# Side-chain replacements in a nanobody against the vitamin B12 transporter

An aspartate on one strand of the target stood out in the modelled binding site, where two arginines of the starting nanobody converged on it. The target was the vitamin B12/cobalamin outer membrane transporter of Gammaproteobacteria, and the binder was a 116-residue nanobody (VHH). All structures and effects described here came from computation, and none from experiment.

Target sequence: MNWRISGYRNDVSDLIDYDDHTLKYYNEGKARIKGVEATANFDTGPLTHTVSYDYVDARNAITDTPLLRRAKQQVKYQLDWQLYDFDWGITYQYLGTRYDKDYSSYPYQTVKMGGVSLWDLAVAYPVTSHLTVRGKIANLFDKDYETVYGYQTAGREYTLSGSYTF

Starting nanobody: QVQLVESGGGLVQPRGSLRLSCAASGFTFRIRRMSWYRQAPGKEREMVSTIRILFGDTNYSDSVKGRFTISRDNAKNTVYLHMNSLKPEDTAVYYCNARDPDSTPWGQGTQVTVSS

This is the structural model for those sequences.
């Protein structure tokens, strides 16, 4: 089992930022970014597990307000295994609370976007010693969510691909 | 019996860019992940980046996030490491590694040196 936990703080100066009152950009912005990261990679029998957790508190250091479009918490879990000649994989991803601006009317308001859990599934099969076919289902449960306020992301998607080795 | 061959290493100035390649050959069907590791003199080998073959999703060590990008060309069984904004502390031998159910083959390594 391999694992790691780390903490960090990063103070950024001379950041280009936007002033909602003047409607202009300026270069004296400052950001404070603090966080914790944890990762683990391990096997249980035929299963390979990879898990990561990220917490980040990213703020405008002058106003003490959250930076936009940055999830406070993120979790990722990946599972890989083989059953007969099929290689299978699952990806789970959690995107936590994010903030954005509603630009539909002035004064612009900060909005909070809630967390979302996403699951992907994939499989590969060697049709011949030279040809492998892969299938993937992204957003397996067809979740509706937004990473930019007002813009819905794609739902469930299917992909089929092949690769040939000479 | 997977074989891995790295290429693309060399000498580059600070803030420069470099692209490493790792070509996989042999029986490559069962490879689950391909990874880049690096080892600087007197240090232990450390993970740099990994790509999951089935999904194409990627992971990076904190020291390279935002500067390096791993990618794969499935048709050529090749992974790349695009290294940007290089720093002297990136100087190391870079190794390609593949993970499959039965083995963990390594490449021979390619030297990357960042100095003015």
């Amino acid at each position: 089992m391999n694992w790691r936990i780390s903490g960090y703080r990063n103070d950024v100066s001379d950041l280009i930022d936007y002033d909602d009152h003047t409607l202009k950009y300026y270069n004296e912005g400052k950001a404070r970014i603090k966080g914790v990261e944890a990762t683990a990679n391990f096997d249980t029998g035929p299963l390979t597990h990879t898990v990561s957790y990220d917490y980040v508190d990213a703020r405008n250091a002058i106003t003490d307000t959250p930076l936009l479009r940055r999830a406070k918490q993120q979790v990722k879990y990946q599972l890989d295994w083989q059953l007969y000649d099929f290689d299978w994989g699952i990806t789970y991803q959690y995107l936590g609370t994010r903030y954005d601006k509603d630009y539909s009317s002035y004064p612009y308001q900060t909005v909070k976007m809630g967390g979302v859990s996403l699951w992907d599934l994939a499989v590969a099969y060697p049709v011949t010693s030279h040809l492998t076919v892969r299938g993937k289902i992204a957003n397996l449960f067809d979740k509706d969510y937004e990473t930019v306020y007002g813009y819905q992301t794609a739902g469930r998607e299917y992909t089929l691909s092949g690769s040939y080795t000479f | 019996q997977v074989q891995l061959v790295e290429s693309g290493g060399g000498l580059v100035q600070p803030r420069g860019s470099l692209r490493l390649s790792c070509a996989a050959s042999g029986f490559t069907f069962r490879i689950r992940r391909m990874s880049w590791y690096r080892q600087a003199p007197g240090k232990e080998r450390e993970m740099v980046s990994t790509i999951r073959i089935l999904f194409g999703d990627t992971n990076y060590s904190d020291s390279v996030k935002g500067r390096f990008t791993i990618s794969r060309d499935n048709a050529k069984n090749t992974v790349y490491l695009h290294m940007n904004s290089l720093k002297p502390e990136d100087t190391a031998v870079y190794y390609c590694n593949a993970r499959d159910p039965d083995s963990t083959p390594w490449g021979q390594g390619t030297q990357v040196t960042v100095s003015s």

Residues were numbered sequentially along each chain, without an antibody numbering scheme. The aspartate was target Asp80, and its partners were binder Arg33 in CDR1 and Arg52 in CDR2. Each variant carried one replacement and was compared with the parent sequence, meaning the best design up to that point.

## p.Arg52Gln in CDR2

When p.Arg52Gln was made, the binder was predicted to bind the target far worse. Binder Arg52 had formed a salt bridge with target Asp80, packed against Gln78, and hydrogen-bonded to Thr91 and the backbone of Leu79 and Ile90. The variant had no reliable pose. Glutamine is shorter and uncharged, so it probably could not sustain this network.

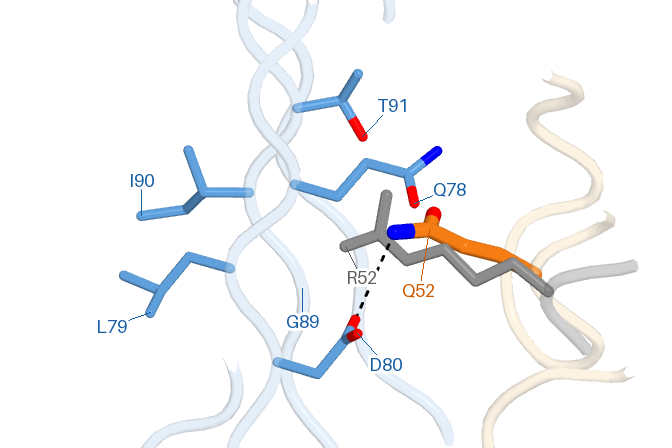
The p.Arg52Gln site with target Gln78, Asp80 and Thr91, showing the old side chain in gray, the new one in orange and target residues in blue. Dashes in these pictures mark polar contacts in a single prediction; a bond that most other predictions lack is treated as absent in the text.

## p.Leu54Tyr in CDR2

Swapping in p.Leu54Tyr gave a much weaker binder in the prediction. Binder Leu54 had rested on target Trp88, Ala122, Val123, Ala124 and Arg134, whereas the tyrosine variant could not be placed with confidence. A rigid ring tipped with a hydroxyl may have been too large for a patch that accommodated leucine.

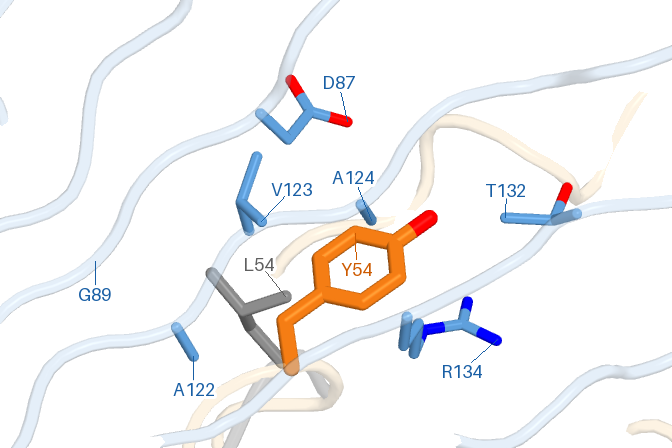
The p.Leu54Tyr variant laid onto the parent's pose, with target Ala122, Val123, Ala124 and Arg134.

## p.Arg30Tyr in CDR1

The computed affinity conferred by p.Arg30Tyr trailed that of the parent sequence by a wide margin. Binder Arg30 had only grazed target Gln82, Asp85 and Asp87, yet the variant lacked a dependable pose. Such light contacts hardly explained the loss, although a bulky ring may have fitted poorly beside this polar, acidic patch.

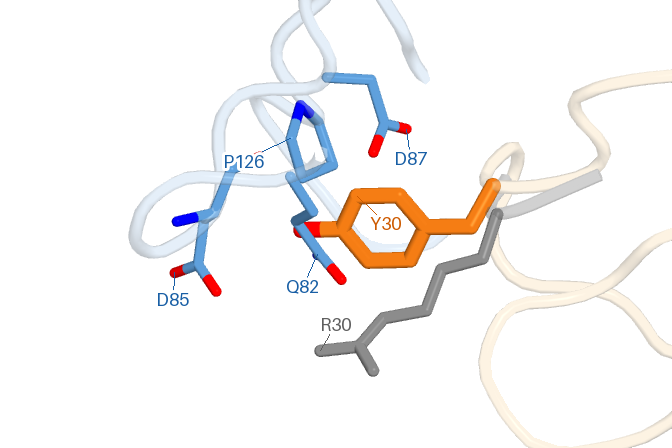
The p.Arg30Tyr variant laid onto the parent's pose, with target Gln82, Asp85 and Asp87.

## p.Phe55Val in CDR2

With p.Phe55Val installed, the nanobody was predicted to be an inferior binder. Binder Phe55 had lain across target Gly89, Ile90, Thr91, Asp120, Leu121, Ala122 and Lys136. No convincing binding mode emerged with valine. Glycine and alanine leave room on a sheet for a flat ring, and valine, though hydrophobic, was probably too small to cover that area.

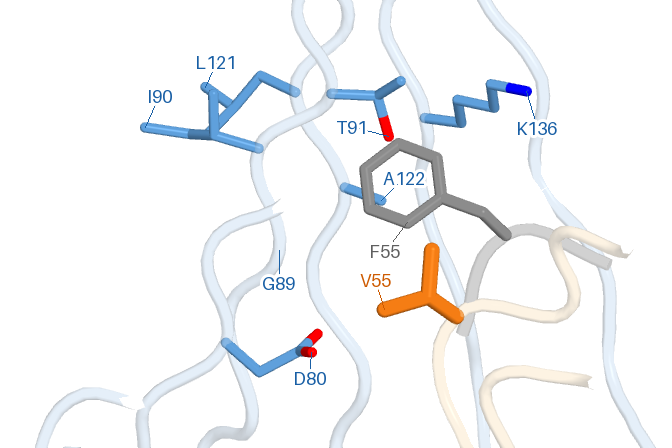
The p.Phe55Val site with target Gly89, Ile90, Thr91, Leu121 and Ala122.

## p.Thr58Asp in CDR2

When p.Thr58Asp was made, modelled binding worsened. Binder Thr58 had made no lasting contact with the target, and the variant's placement was uncertain, so contacts did not explain the result. Aspartate might have disturbed the local structure, since it suits a strand less well than threonine does.

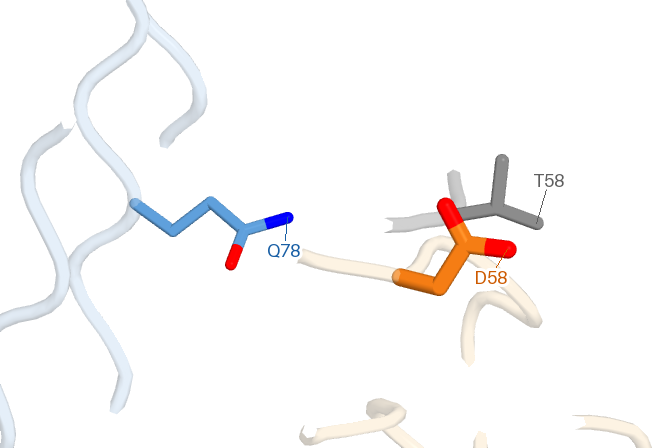
The p.Thr58Asp site with target Gln78.

## p.Arg30Asp in CDR1

Swapping in p.Arg30Asp left a binder predicted to be far weaker. The loose contacts of binder Arg30 with target Gln82, Asp85 and Asp87 gave way to a complex with no settled pose. The replacement reversed the charge next to those target aspartates, which made repulsion a plausible cause.

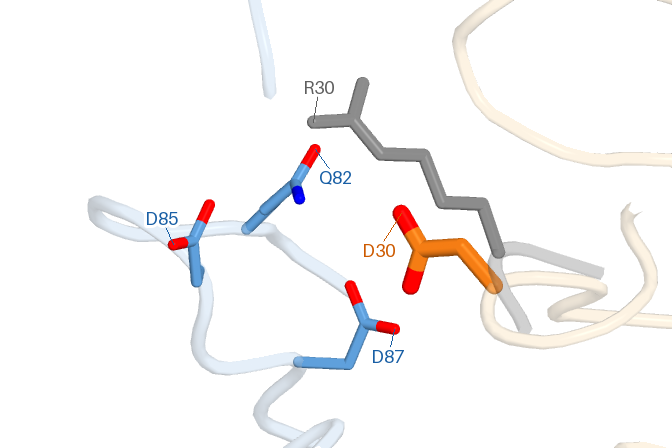
The p.Arg30Asp variant laid onto the parent's pose, with target Gln82, Asp85 and Asp87.

## p.Phe29Tyr in CDR1

The predicted affinity conferred by p.Phe29Tyr fell short of the parent's. Binder Phe29 had packed against target Pro126, while the variant could not be positioned reliably. Tyrosine adds only a hydroxyl, which may have been crowded or left without a hydrogen-bond partner at this nonpolar contact.

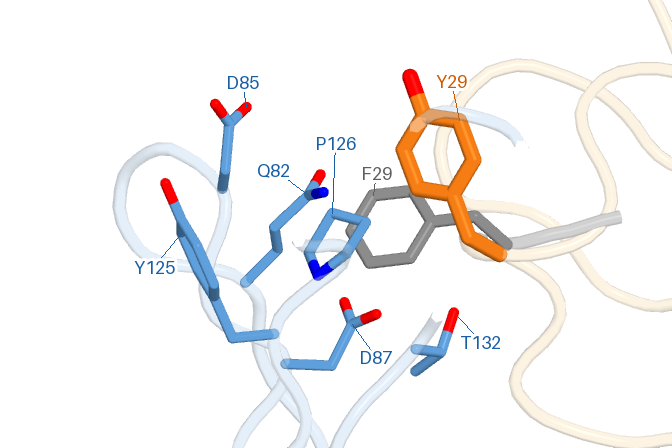
The p.Phe29Tyr site with target Asp87, Tyr125, Pro126 and Thr132.

## p.Phe55Asn in CDR2

With p.Phe55Asn installed, the nanobody was a greatly inferior binder in the model. The broad contact of binder Phe55 with the target strands around Gly89 and Ala122 was lost, with no trustworthy pose in its place. Asparagine is both small and polar, and its larger penalty relative to valine suggested that size and hydrophobicity each mattered.

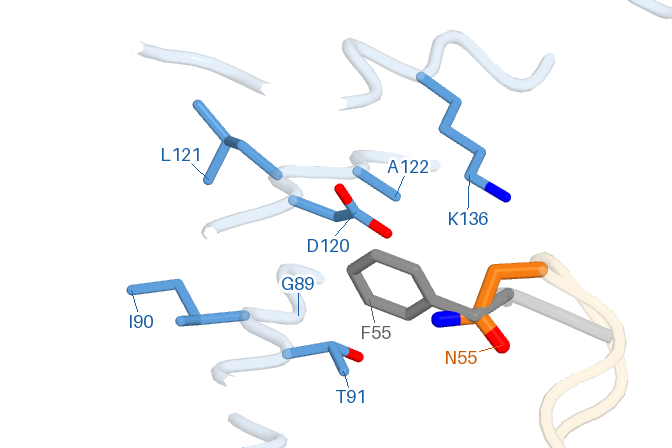
The p.Phe55Asn variant laid onto the parent's pose, with target Gly89, Ile90, Leu121 and Ala122.

## p.Leu54Phe in CDR2

When p.Leu54Phe was made, the binder was expected to bind much worse. Binder Leu54 had fitted against target Trp88, Ala122 to Ala124 and Arg134, but phenylalanine yielded no credible pose. Because both aromatic replacements fared badly, the ring itself seemed a likelier obstacle than tyrosine's hydroxyl.

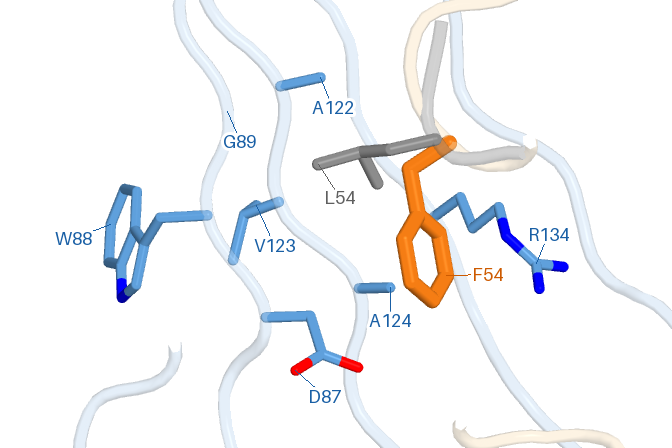
The p.Leu54Phe variant laid onto the parent's pose, with target Trp88, Ala122, Ala124 and Arg134.

## p.Gly56Glu in CDR2

Swapping in p.Gly56Glu produced a stronger binder in the prediction. Binder Gly56 had made no persistent contact, whereas Glu56 formed salt bridges with target Arg134 and Lys136. Its carboxylate complemented a basic patch that also lay close to the positively charged binder Arg72.

Elsewhere, binder Arg32 gained a hydrogen bond to the backbone of target Pro46. Binder Phe55 stopped packing on target Lys136, binder Lys65 lost its salt bridge to target Glu37, and binder Asn77 lost its hydrogen bond to target Thr165. The gains apparently outweighed these losses, and the variant became the parent sequence.

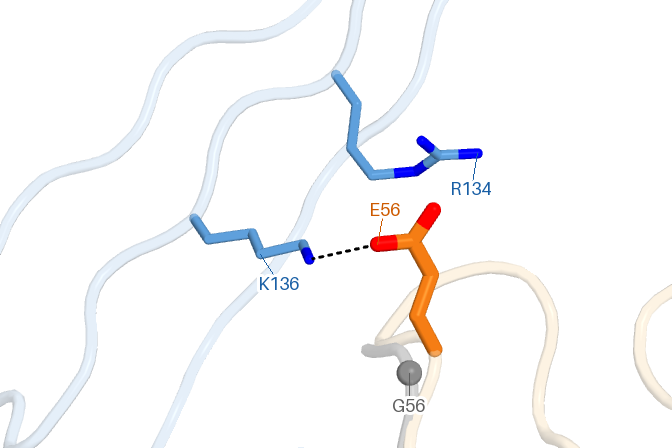
The p.Gly56Glu site with target Arg134 and Lys136.

## p.Asp100Thr in CDR3

The modelled affinity conferred by p.Asp100Thr trailed that of the new parent. Neither residue at binder position 100 touched the target consistently. Binder Pro101 gained packing on target Gln82, but binder Arg30 lost its own packing there, and binder Arg32 lost both its hydrogen bond to the target Pro46 backbone and its packing on Asp80. The effect was therefore probably indirect, perhaps a change in CDR3 that unsettled CDR1.

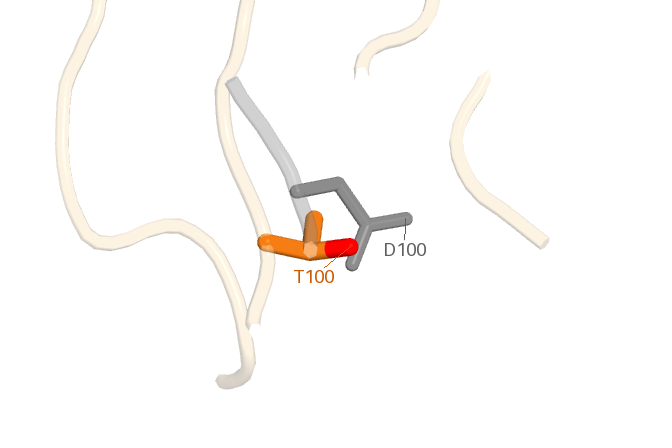
The p.Asp100Thr site, with no target residue near enough to be drawn.

## p.Arg30Gly in CDR1

With p.Arg30Gly installed, the nanobody was predicted to be a superior binder. In the Glu56 parent, binder Arg30 had packed on and hydrogen-bonded to target Gln82 and formed a salt bridge with Asp85. Gly30 instead made a backbone hydrogen bond to target Asp87, and binder Phe29 gained packing on target Asp87 and Tyr125.

Removing the side chain probably let the loop settle closer, which was worth more than the salt bridge. That reading also fitted tyrosine and aspartate, which offered bulk or repulsion without glycine's freedom. This variant, retaining Glu56, became the parent sequence.

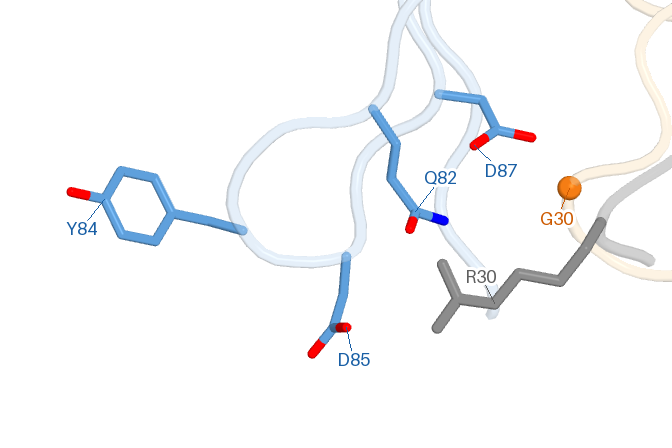
The p.Arg30Gly site with target Gln82, Asp85 and Asp87.

## p.Ser103Gly in CDR3

When p.Ser103Gly was made, computed binding worsened. Binder position 103 had no steady target contact before or after, so the interface offered no explanation. Glycine may simply have made CDR3 too flexible.

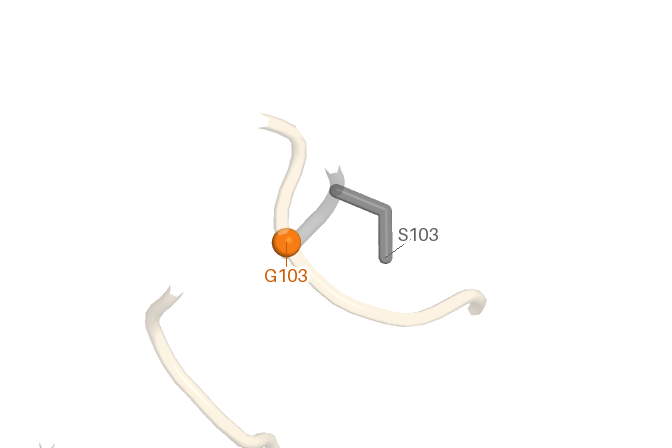
The p.Ser103Gly site, with no target residue near enough to be drawn.

## p.Glu56Gln in CDR2

Swapping in p.Glu56Gln gave a far weaker binder in the model. In this parent, binder Glu56 had kept its salt bridge with target Arg134, and the glutamine variant had no reliable pose. Glutamine has nearly the same shape without the charge, which pointed to the carboxylate as the useful feature. Since uncharged glycine had been tolerated earlier, a side chain of this size may have been a burden unless it paired with the basic patch.

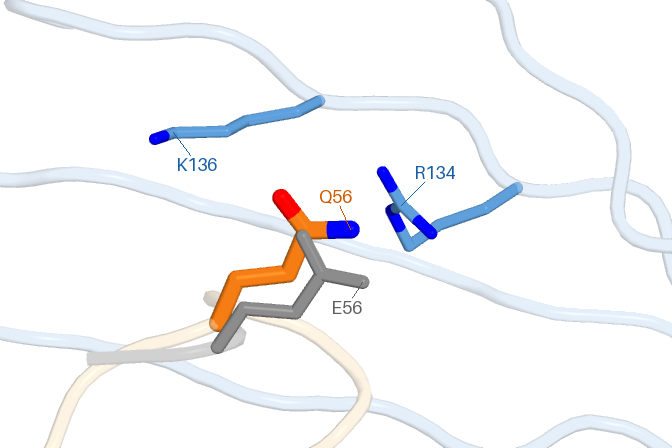
The p.Glu56Gln site with target Arg134 and Lys136.

## p.Gly30Tyr in CDR1

The expected affinity conferred by p.Gly30Tyr lagged far behind the parent's. Binder Gly30 had hydrogen-bonded through its backbone to target Asp87, while the variant could not be confidently placed. Tyrosine had now fared badly here in two backgrounds, consistent with a ring obstructing the loop's approach.

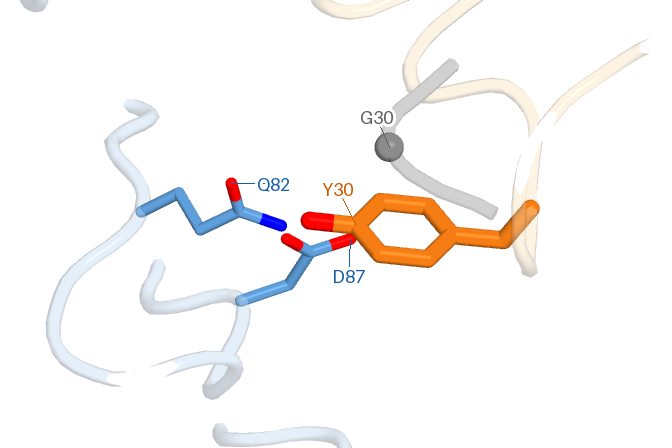
The p.Gly30Tyr variant laid onto the parent's pose, with target Gln82 and Asp87.

## The final design and what the predictions favored

The best design carried p.Arg30Gly and p.Gly56Glu. It was predicted to bind far better than the starting nanobody, and its interface was modelled with moderate confidence.

Final nanobody: QVQLVESGGGLVQPRGSLRLSCAASGFTFGIRRMSWYRQAPGKEREMVSTIRILFEDTNYSDSVKGRFTISRDNAKNTVYLHMNSLKPEDTAVYYCNARDPDSTPWGQGTQVTVSS

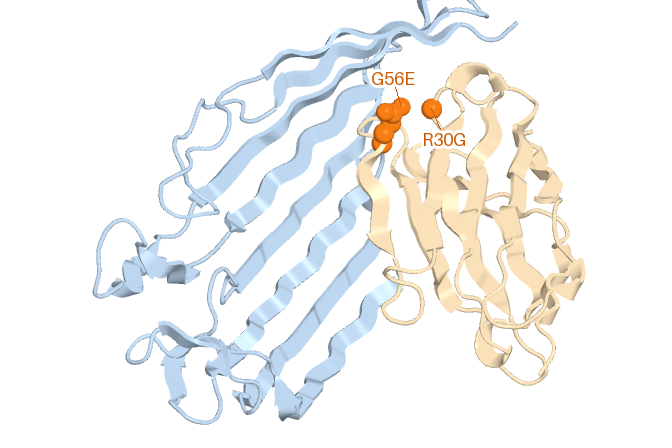
The whole final complex, with the target in pale blue, the binder in pale orange and side chains that differ from the start as orange spheres.

The predictions favored a long, positively charged side chain at binder position 52, where arginine paired with target Asp80 and hydrogen-bonded to the sheet. Binder Arg32 and Arg33 also engaged Asp80, while binder Asp57 paired with target Lys76 and binder Arg99 with target Asp43, though none of these was varied.

Nonpolar contacts called for particular shapes: leucine at binder position 54, a broad phenylalanine ring at 55, and phenylalanine at 29 against target Tyr125 and Pro126. The models also preferred glutamate at binder position 56, facing target Arg134, and glycine at 30, where the backbone could reach target Asp87.

The choices to avoid in the binder, by these predictions, were glutamine at 52 or 56, aromatic rings at 54, small or polar side chains at 55, tyrosine at 29, and tyrosine or aspartate at 30. Thr58, Asp100 and Ser103 were best retained despite having no steady target contact, since the replacement tried at each lowered predicted binding.